# Helical minibinders against a STAS/SEC14 domain-containing protein

The target was a STAS/SEC14 domain-containing protein from Betaproteobacteria. Its binding site lay mostly on helices and their adjoining loops, and combined nonpolar side chains with several acidic ones.

Target sequence: MQLQPHGSFEILWRPPVLVVRYEGAWNEQAAMALHAQARLIWQEPIDGAWAMLTDATQWEGATPEAFDRWWDFFADAVRHGMVAVTDVLPSHFHEVLVKDLAVRAGQLARHKTSPDLAEAWEWLGAQGFTPDPEAEPQRRLTLPARPALDQS

Starting binder, 70 residues: SVAGRSLGEDLFAARTRAQLEQIFAEFLDALEADARSGDPRDRRRGREDVRLAKRYERRTLAYHDALQRQ

Modelled complex:
């Protein structure tokens, strides 16, 4: 029996920034679903460099296997032009939990752990990435319902 | 102390429940030492970290056990 995704996400494409919101405790299946949905954003080449905002303020943690699948997603984003990323974490424990991933991410992209969302946006702006505040997101993707696999 | 510990890297290498339990035990010992710091803000943060780490441990072991039952 295959495990179901645990945890949820919302992906908002607000060029030149991809906003990813994480909630709950994550397993490998949720991270794989995130990557599958994120690929829809860059299936057509994105003009120029872009950045990511990781809103993990409601994130509760992940299994080790989920971190591996998240890394696949992160590395794929870098291959498709992501050059800067900031994250907002819910506690000092969560900062410790992802310390190795943060160091590893910083080898591939400019990285900062920001204390809150306002500072995260300010940092992205300083890196040259400011979406139009009046525009609606071009894409909104959420944790998909399982039925796509059931309908094949 | 928790400084210098690499929880994510250790968990990535683990293959058995016993390995996971040992990694969490050592990590919790380091966090509990930090929770006994002389600075009150460090003690409060450390106690919260211990609480969150124990919750995370329970979830991690539960997922590991579920995978073994397939």
């Amino acid at each position: 029996m295959q495990l179901q995704p645990h945890g949820s996400f919302e992906i908002l494409w607000r060029p030149p920034v991809l906003v990813v919101r994480y909630e709950g405790a994550w397993n490998e299946q949720a991270a794989m679903a995130l990557h599958a949905q994120a690929r829809l954003i860059w299936q057509e080449p994105i003009d120029g460099a872009w950045a990511m905002l990781t809103d993990a303020t409601q994130w509760e943690g992940a299994t080790p296997e989920a971190f591996d699948r998240w890394w696949d997603f992160f590395a794929d984003a870098v291959r498709h032009g992501m050059v800067a990323v900031t994250d907002v974490l819910p506690s000092h424990f969560h900062e410790v939990l992802v310390k190795d991933l943060a160091v590893r991410a910083g080898q591939l992209a400019r990285h900062k752990t920001s204390p809150d969302l306002a500072e995260a946006w300010e940092w992205l702006g300083a890196q040259g990435f400011t979406p139009d505040p009046e525009a609606e997101p071009q894409r909104r993707l959420t944790l998909p319902a399982r039925p796509a696999l059931d309908q094949s | 102390s928790v400084a210098g510990r690499s929880l994510g890297e250790d968990l990535f290498a683990a293959r058995t429940r016993a390995q996971l339990e040992q990694i969490f035990a050592e990590f919790l010992d380091a966090l509990e030492a930090d929770a006994r710091s002389g600075d009150p803000r460090d003690r409060r943060r450390g106690r919260e970290d211990v609480r969150l780490a124990k919750r995370y441990e329970r979830r991690t072991l539960a997922y590991h056990d579920a995978l073994q039952r397939q």

At the outset, binder helix 1 lay against target Pro64, Asp68, Phe93, Leu97 and Asp100. Helix 2 met target Phe93 and Val96, while helix 3 ran from target His92 past Glu60 to His6 and Leu3.

All structures and binding effects here were computed, and only experiments could confirm them. Each mutant was compared with the reference, meaning the best design so far, initially the starting binder. Mutations always refer to the binder.

## Asp49Thr

Asp49Thr, in helix 3, weakened predicted binding and was dropped. The aspartate had rested against target His92 and Phe93, hydrogen bonding to the histidine and to the phenylalanine backbone. Threonine is uncharged and has less reach, so it probably could not maintain that arrangement. The mutant could not be placed reliably on the target, leaving its contacts unknown.

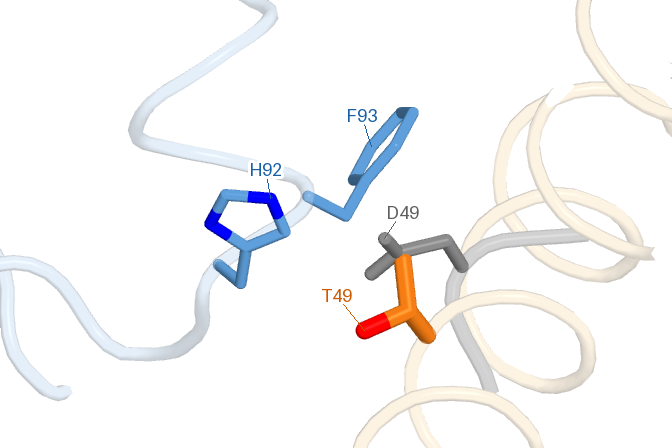
Asp49Thr beside target His92 and Phe93, with the old side chain in gray, the new one in orange and target residues in blue. Each close-up shows one of several predicted models, with close polar atoms joined by dashes; some don't hold up in repeat predictions, and the text doesn't count them.

## Phe12Tyr/Tyr63Ser

Predicted binding was weaker for Phe12Tyr/Tyr63Ser, and the reference stood. In binder helix 1, Phe12 had touched target Asp68. In helix 3, Tyr63 had hydrogen bonded to target His6 and lain against Asn27 and Thr63. No dependable model of the new complex emerged. Serine would remove most of that ring surface, but the hydroxyl added at position 12 could also have mattered.

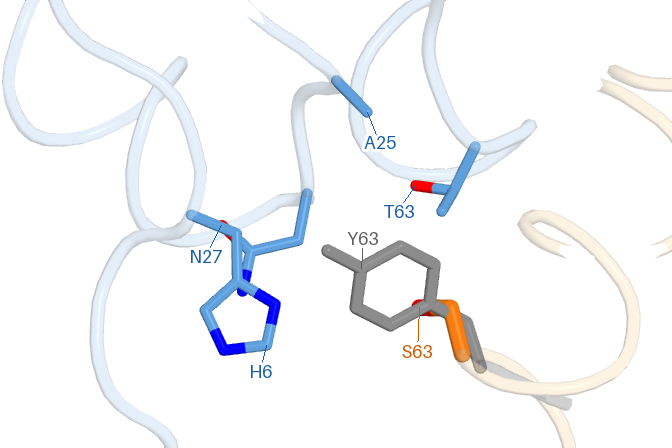
Tyr63Ser with target His6, Ala25, Asn27 and Thr63.

## Phe12Arg/Ala53Gly

Phe12Arg/Ala53Gly gave much stronger predicted binding and became the reference. Where phenylalanine had offered target Asp68 only a nonpolar ring, arginine formed salt bridges with Asp68 and Asp100 and leaned on Pro64, although it also approached the positive target Arg104. In helix 3, replacing Ala53 with glycine gave up most of that position's contact with target Phe93. Elsewhere, binder Thr60 gained contact with target Pro64, and some packing against target Gly61 and His6 disappeared.

A positive side chain between acidic ones was the likeliest source of the gain, but this mutant could not separate the two mutations.

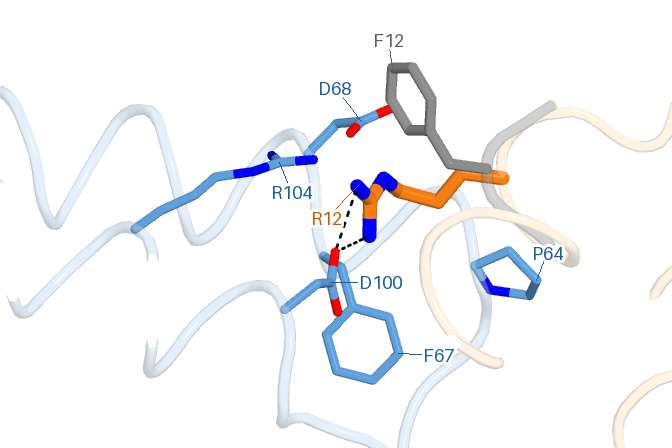
Phe12Arg among target Pro64, Phe67, Asp68, Asp100 and Arg104.

## Ser6Arg/Asp49Met

With Ser6Arg/Asp49Met, predicted binding became much weaker, and neither mutation was kept. Binder Ser6, in the loop before helix 1, had only grazed target Asp100, whereas Asp49 had held its hydrogen bonds to target His92 and the Phe93 backbone. The mutant's placement was uncertain. Methionine cannot stand in for a carboxylate, so losing those bonds was a plausible cause, as with threonine, though the new arginine may have added to the cost.

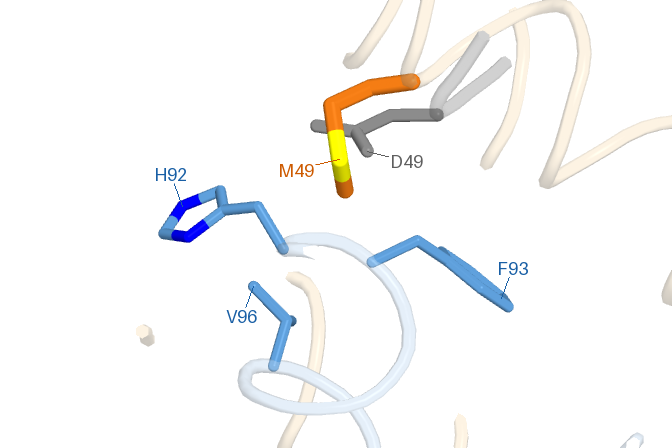
Asp49Met with target His92, Phe93 and Val96.

## Arg12Met

Arg12Met was predicted to bind more weakly, so arginine stayed. Methionine only brushed target Asp68, losing the salt bridges and the contact with target Pro64. A new hydrogen bond from binder Tyr63 to target Gln29 evidently did not compensate. This single mutation suggested that a long, flexible side chain was not enough, and that arginine contributed through its charge, its packing or both.

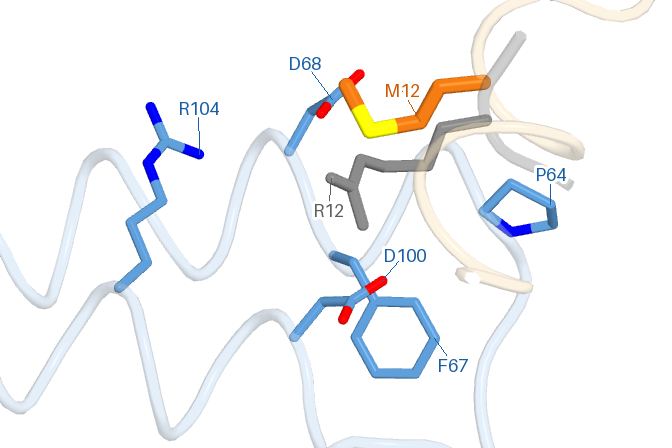
Arg12Met with target Pro64, Phe67, Asp68, Asp100 and Arg104.

## Leu7Pro

Leu7Pro, at the start of helix 1, led to weaker predicted binding and was set aside. Leucine had made only glancing contact with target Leu97 in this reference. Proline made no lasting contact, although binder Leu31 now reached target Phe93. So small a loss explained little; proline may also have altered the local backbone, which its ring constrains.

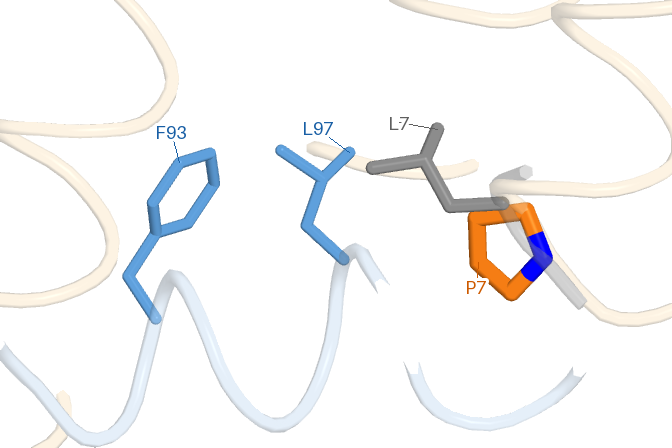
Leu7Pro near target Phe93 and Leu97.

## Gly53Leu

Predicted binding was much stronger with Gly53Leu, which joined Arg12 in the reference. Glycine had scarcely reached target Phe93, but leucine settled against the ring. Binder Leu7 also gained contact with that ring, while binder Phe27 lost it. Binder Ser6 now met target Lys99 and hydrogen bonded to the Asp100 backbone.

Leucine probably filled a gap over a hydrophobic surface. It also favors a helix far more than glycine does, which may have steadied helix 3.

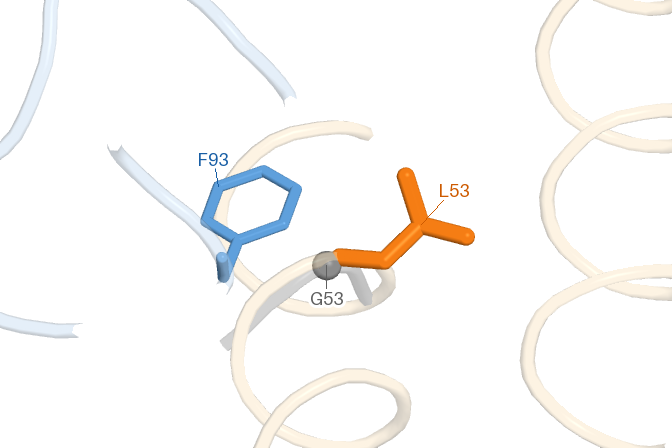
Gly53Leu beside target Phe93.

## Gly8Met

Gly8Met, in helix 1, made predicted binding weaker and was not retained. Glycine had formed a backbone-to-backbone hydrogen bond with target Leu97. Methionine instead touched target Pro64, Phe67 and Leu97, while binder Ser6 and Leu7 lost the contacts they had just gained. Glycine probably let the backbones approach closely, so that adding a side chain disturbed its neighbors.

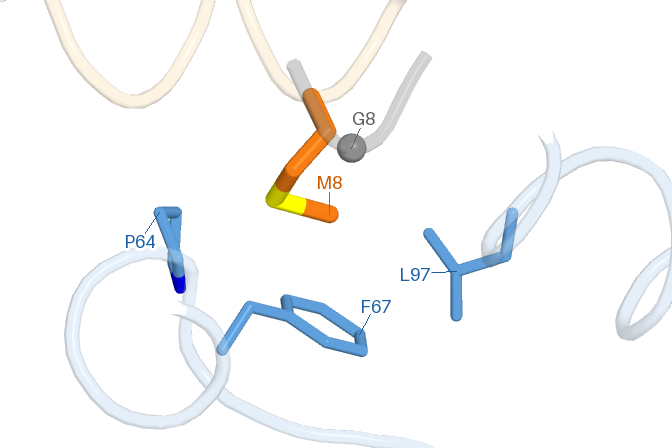
Gly8Met with target Pro64, Phe67 and Leu97.

## Tyr56Trp

Much weaker predicted binding followed from Tyr56Trp in helix 3, and tyrosine was kept. It had nestled against target Ala62, Phe93 and Leu97 while hydrogen bonding to the Ala62 backbone. The mutant yielded no trustworthy bound structure. Tryptophan is bulkier and lacks the hydroxyl, so it may have matched neither the space nor the polar partner.

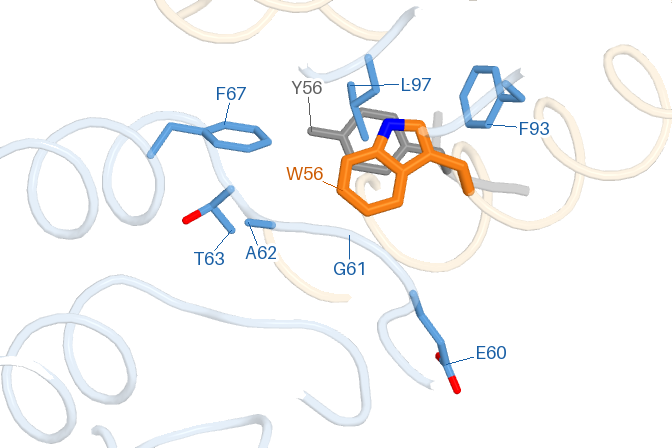
Tyr56Trp with target Glu60 through Thr63, Phe67, Phe93 and Leu97.

## Arg59Tyr

Arg59Tyr left predicted binding about the same, and the reference was unchanged. This helix 3 arginine had lain against target Ala25 and formed a salt bridge with Glu60. Tyrosine kept target Ala25, added Thr63, and hydrogen bonded to His6 and the Trp26 backbone. Binder Arg55 took over the salt bridge, while binder Ser6 lost contact with target Lys99. The gains and losses apparently balanced.

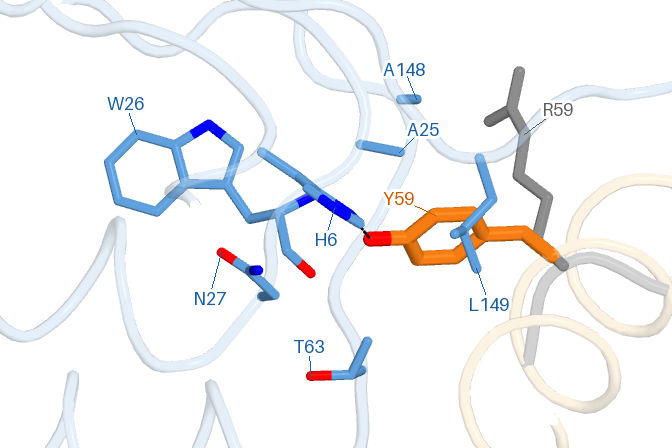
Arg59Tyr with target residues including His6, Ala25, Trp26, Asn27 and Thr63.

## Leu53Ile

Leu53Ile made no clear difference to predicted binding, so leucine remained. Both isomers rested on target Phe93. The position seemed to depend more on nonpolar bulk than on where the side chain branched.

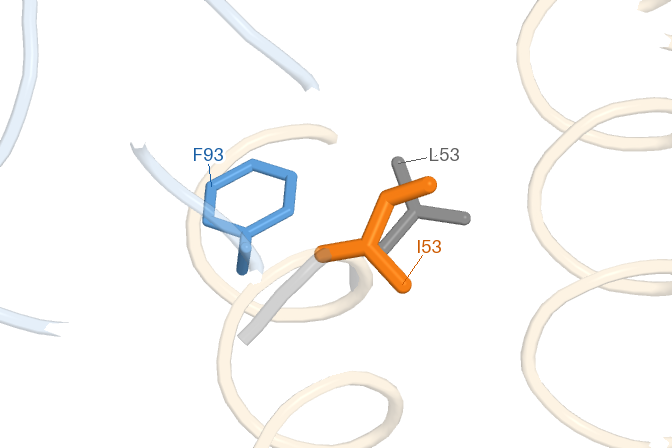
Leu53Ile beside target Phe93.

## Leu7Ile/Arg12Asn

The helix 1 mutant Leu7Ile/Arg12Asn had much weaker predicted binding and was discarded. Leu7 had covered target Phe93, Val96 and Leu97. Arg12 had touched target Pro64 and Phe67 as well as pairing with Asp68 and Asp100. The new complex was too uncertain to interpret. Short, neutral asparagine probably lost both reach and charge pairing, and isoleucine may have fitted differently, but their shares of the effect were unresolved.

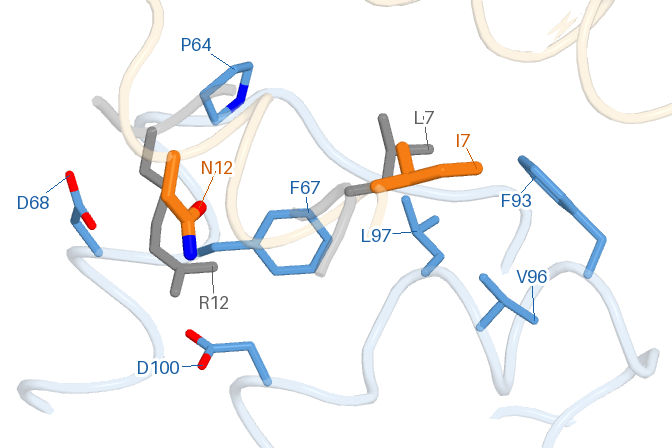
Leu7Ile/Arg12Asn with target Pro64, Phe67, Asp68, Phe93, Val96, Leu97 and Asp100.

## Leu31Trp

Leu31Trp, in helix 2, strengthened predicted binding and was carried forward with Arg12 and Leu53. Leucine had made no persistent contact with the target, whereas tryptophan reached target Phe93 and Val96. Binder Tyr63 also gained contact with target Glu65. The large ring probably extended the cover over the hydrophobic patch. Unlike at position 56, tryptophan here had no existing target contacts to displace.

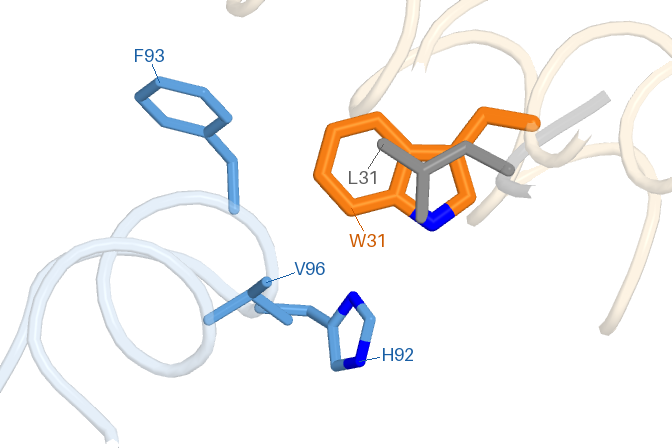
Leu31Trp with target His92, Phe93 and Val96.

## Arg12Leu/Leu67Met

Predicted binding was essentially unchanged by Arg12Leu/Leu67Met, which was not adopted. Leucine at position 12 kept contact with target Pro64 but lost Phe67 and the salt bridges. Near the end of helix 3, position 67 shifted from target Glu65 to the nonpolar Leu3. Binder Ser6 lost a hydrogen bond to target Asp100, and binder Tyr63 no longer packed against target Glu28.

The salt bridges thus appeared dispensable in this setting. Leucine's packing may have sufficed, or Met67 may have offset a loss; neither mutation was tested alone.

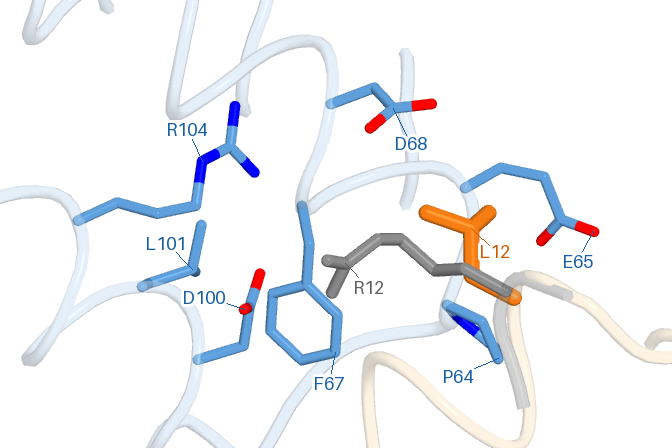
Arg12Leu with target Pro64, Glu65, Phe67, Asp68, Asp100, Leu101 and Arg104.

## Leu52Met

Leu52Met, in helix 3, roughly matched the reference in predicted binding and was not kept. Methionine preserved leucine's contact with target Phe93 and added Ser91. Touching that small polar residue presumably buried little extra hydrophobic surface.

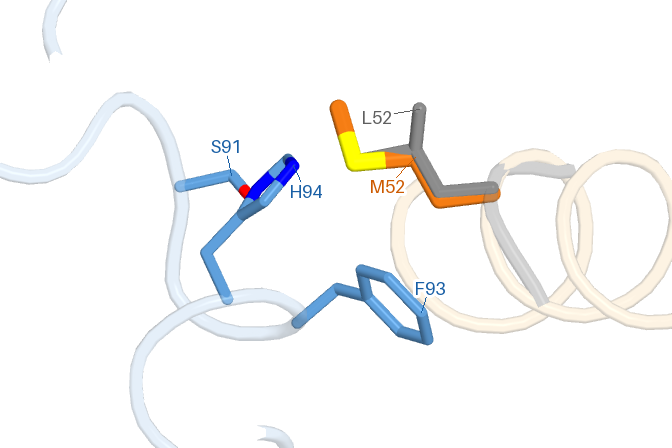
Leu52Met with target Ser91, Phe93 and His94.

## Glu48Asp

With Glu48Asp, predicted binding stayed about level, and the reference stood. This helix 3 glutamate had only skimmed target Ser91, and the shorter aspartate had no consistent partner. Keeping the same charge at a peripheral position probably left little to change.

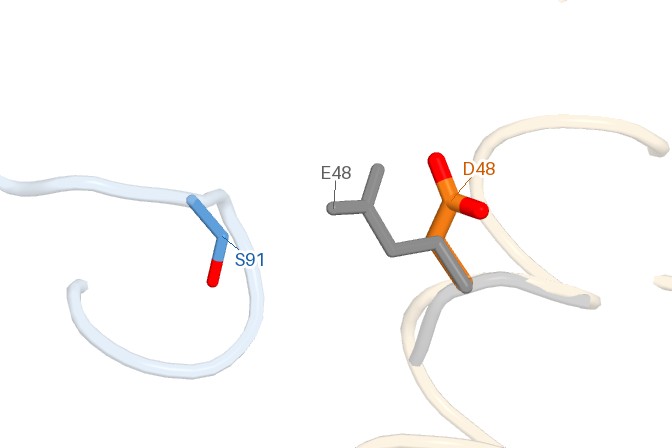
Glu48Asp near target Ser91.

## The best design: Phe12Arg/Leu31Trp/Ala53Leu

The best design was the reference established by Leu31Trp. Its predicted binding was much stronger than that of the starting binder, and its interface was modelled with confidence.

Final sequence: SVAGRSLGEDLRAARTRAQLEQIFAEFLDAWEADARSGDPRDRRRGREDVRLLKRYERRTLAYHDALQRQ

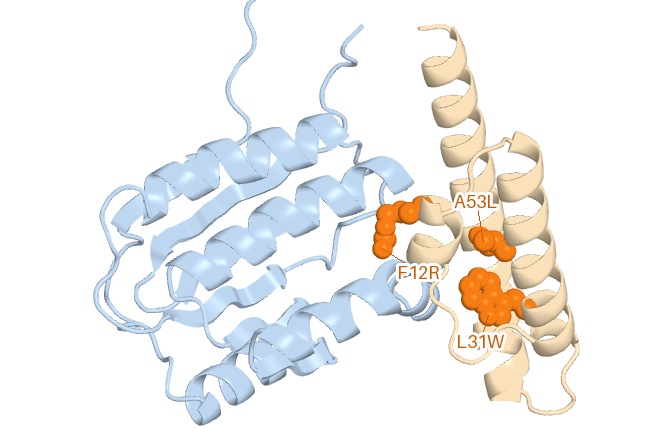
The whole complex, with the target in pale blue, the binder in pale orange and the side chains changed by Phe12Arg/Leu31Trp/Ala53Leu as orange spheres.

## What this target wants from a binder

The predictions favored hydrophobic cover over target Phe93, Val96 and Leu97, supplied by binder Leu7, Phe27, Trp31, Leu52, Leu53 and Tyr56. Position 31 benefited from a large aromatic ring, position 53 accepted leucine or isoleucine, and position 52 accepted leucine or methionine.

Around that patch, they favored aspartate at binder position 49 for target His92 and the Phe93 backbone, and tyrosine at 56 for the target Ala62 backbone. Arginine at 12 suited target Asp68 and Asp100, although leucine did about as well when accompanied by Met67. Binder Tyr63 made broad contact around target His6 and Asn27, but its contribution was never isolated. Positions 48 and 59 tolerated the alternatives tried.

The predictions argued against proline at binder position 7, bulk in place of Gly8, methionine at 12, glycine at 53, tryptophan at 56 and loss of the carboxylate at 49. Added size was favored where it reached the hydrophobic patch from a position with room to spare, and disfavored where it replaced a residue already hydrogen bonded to the target backbone there.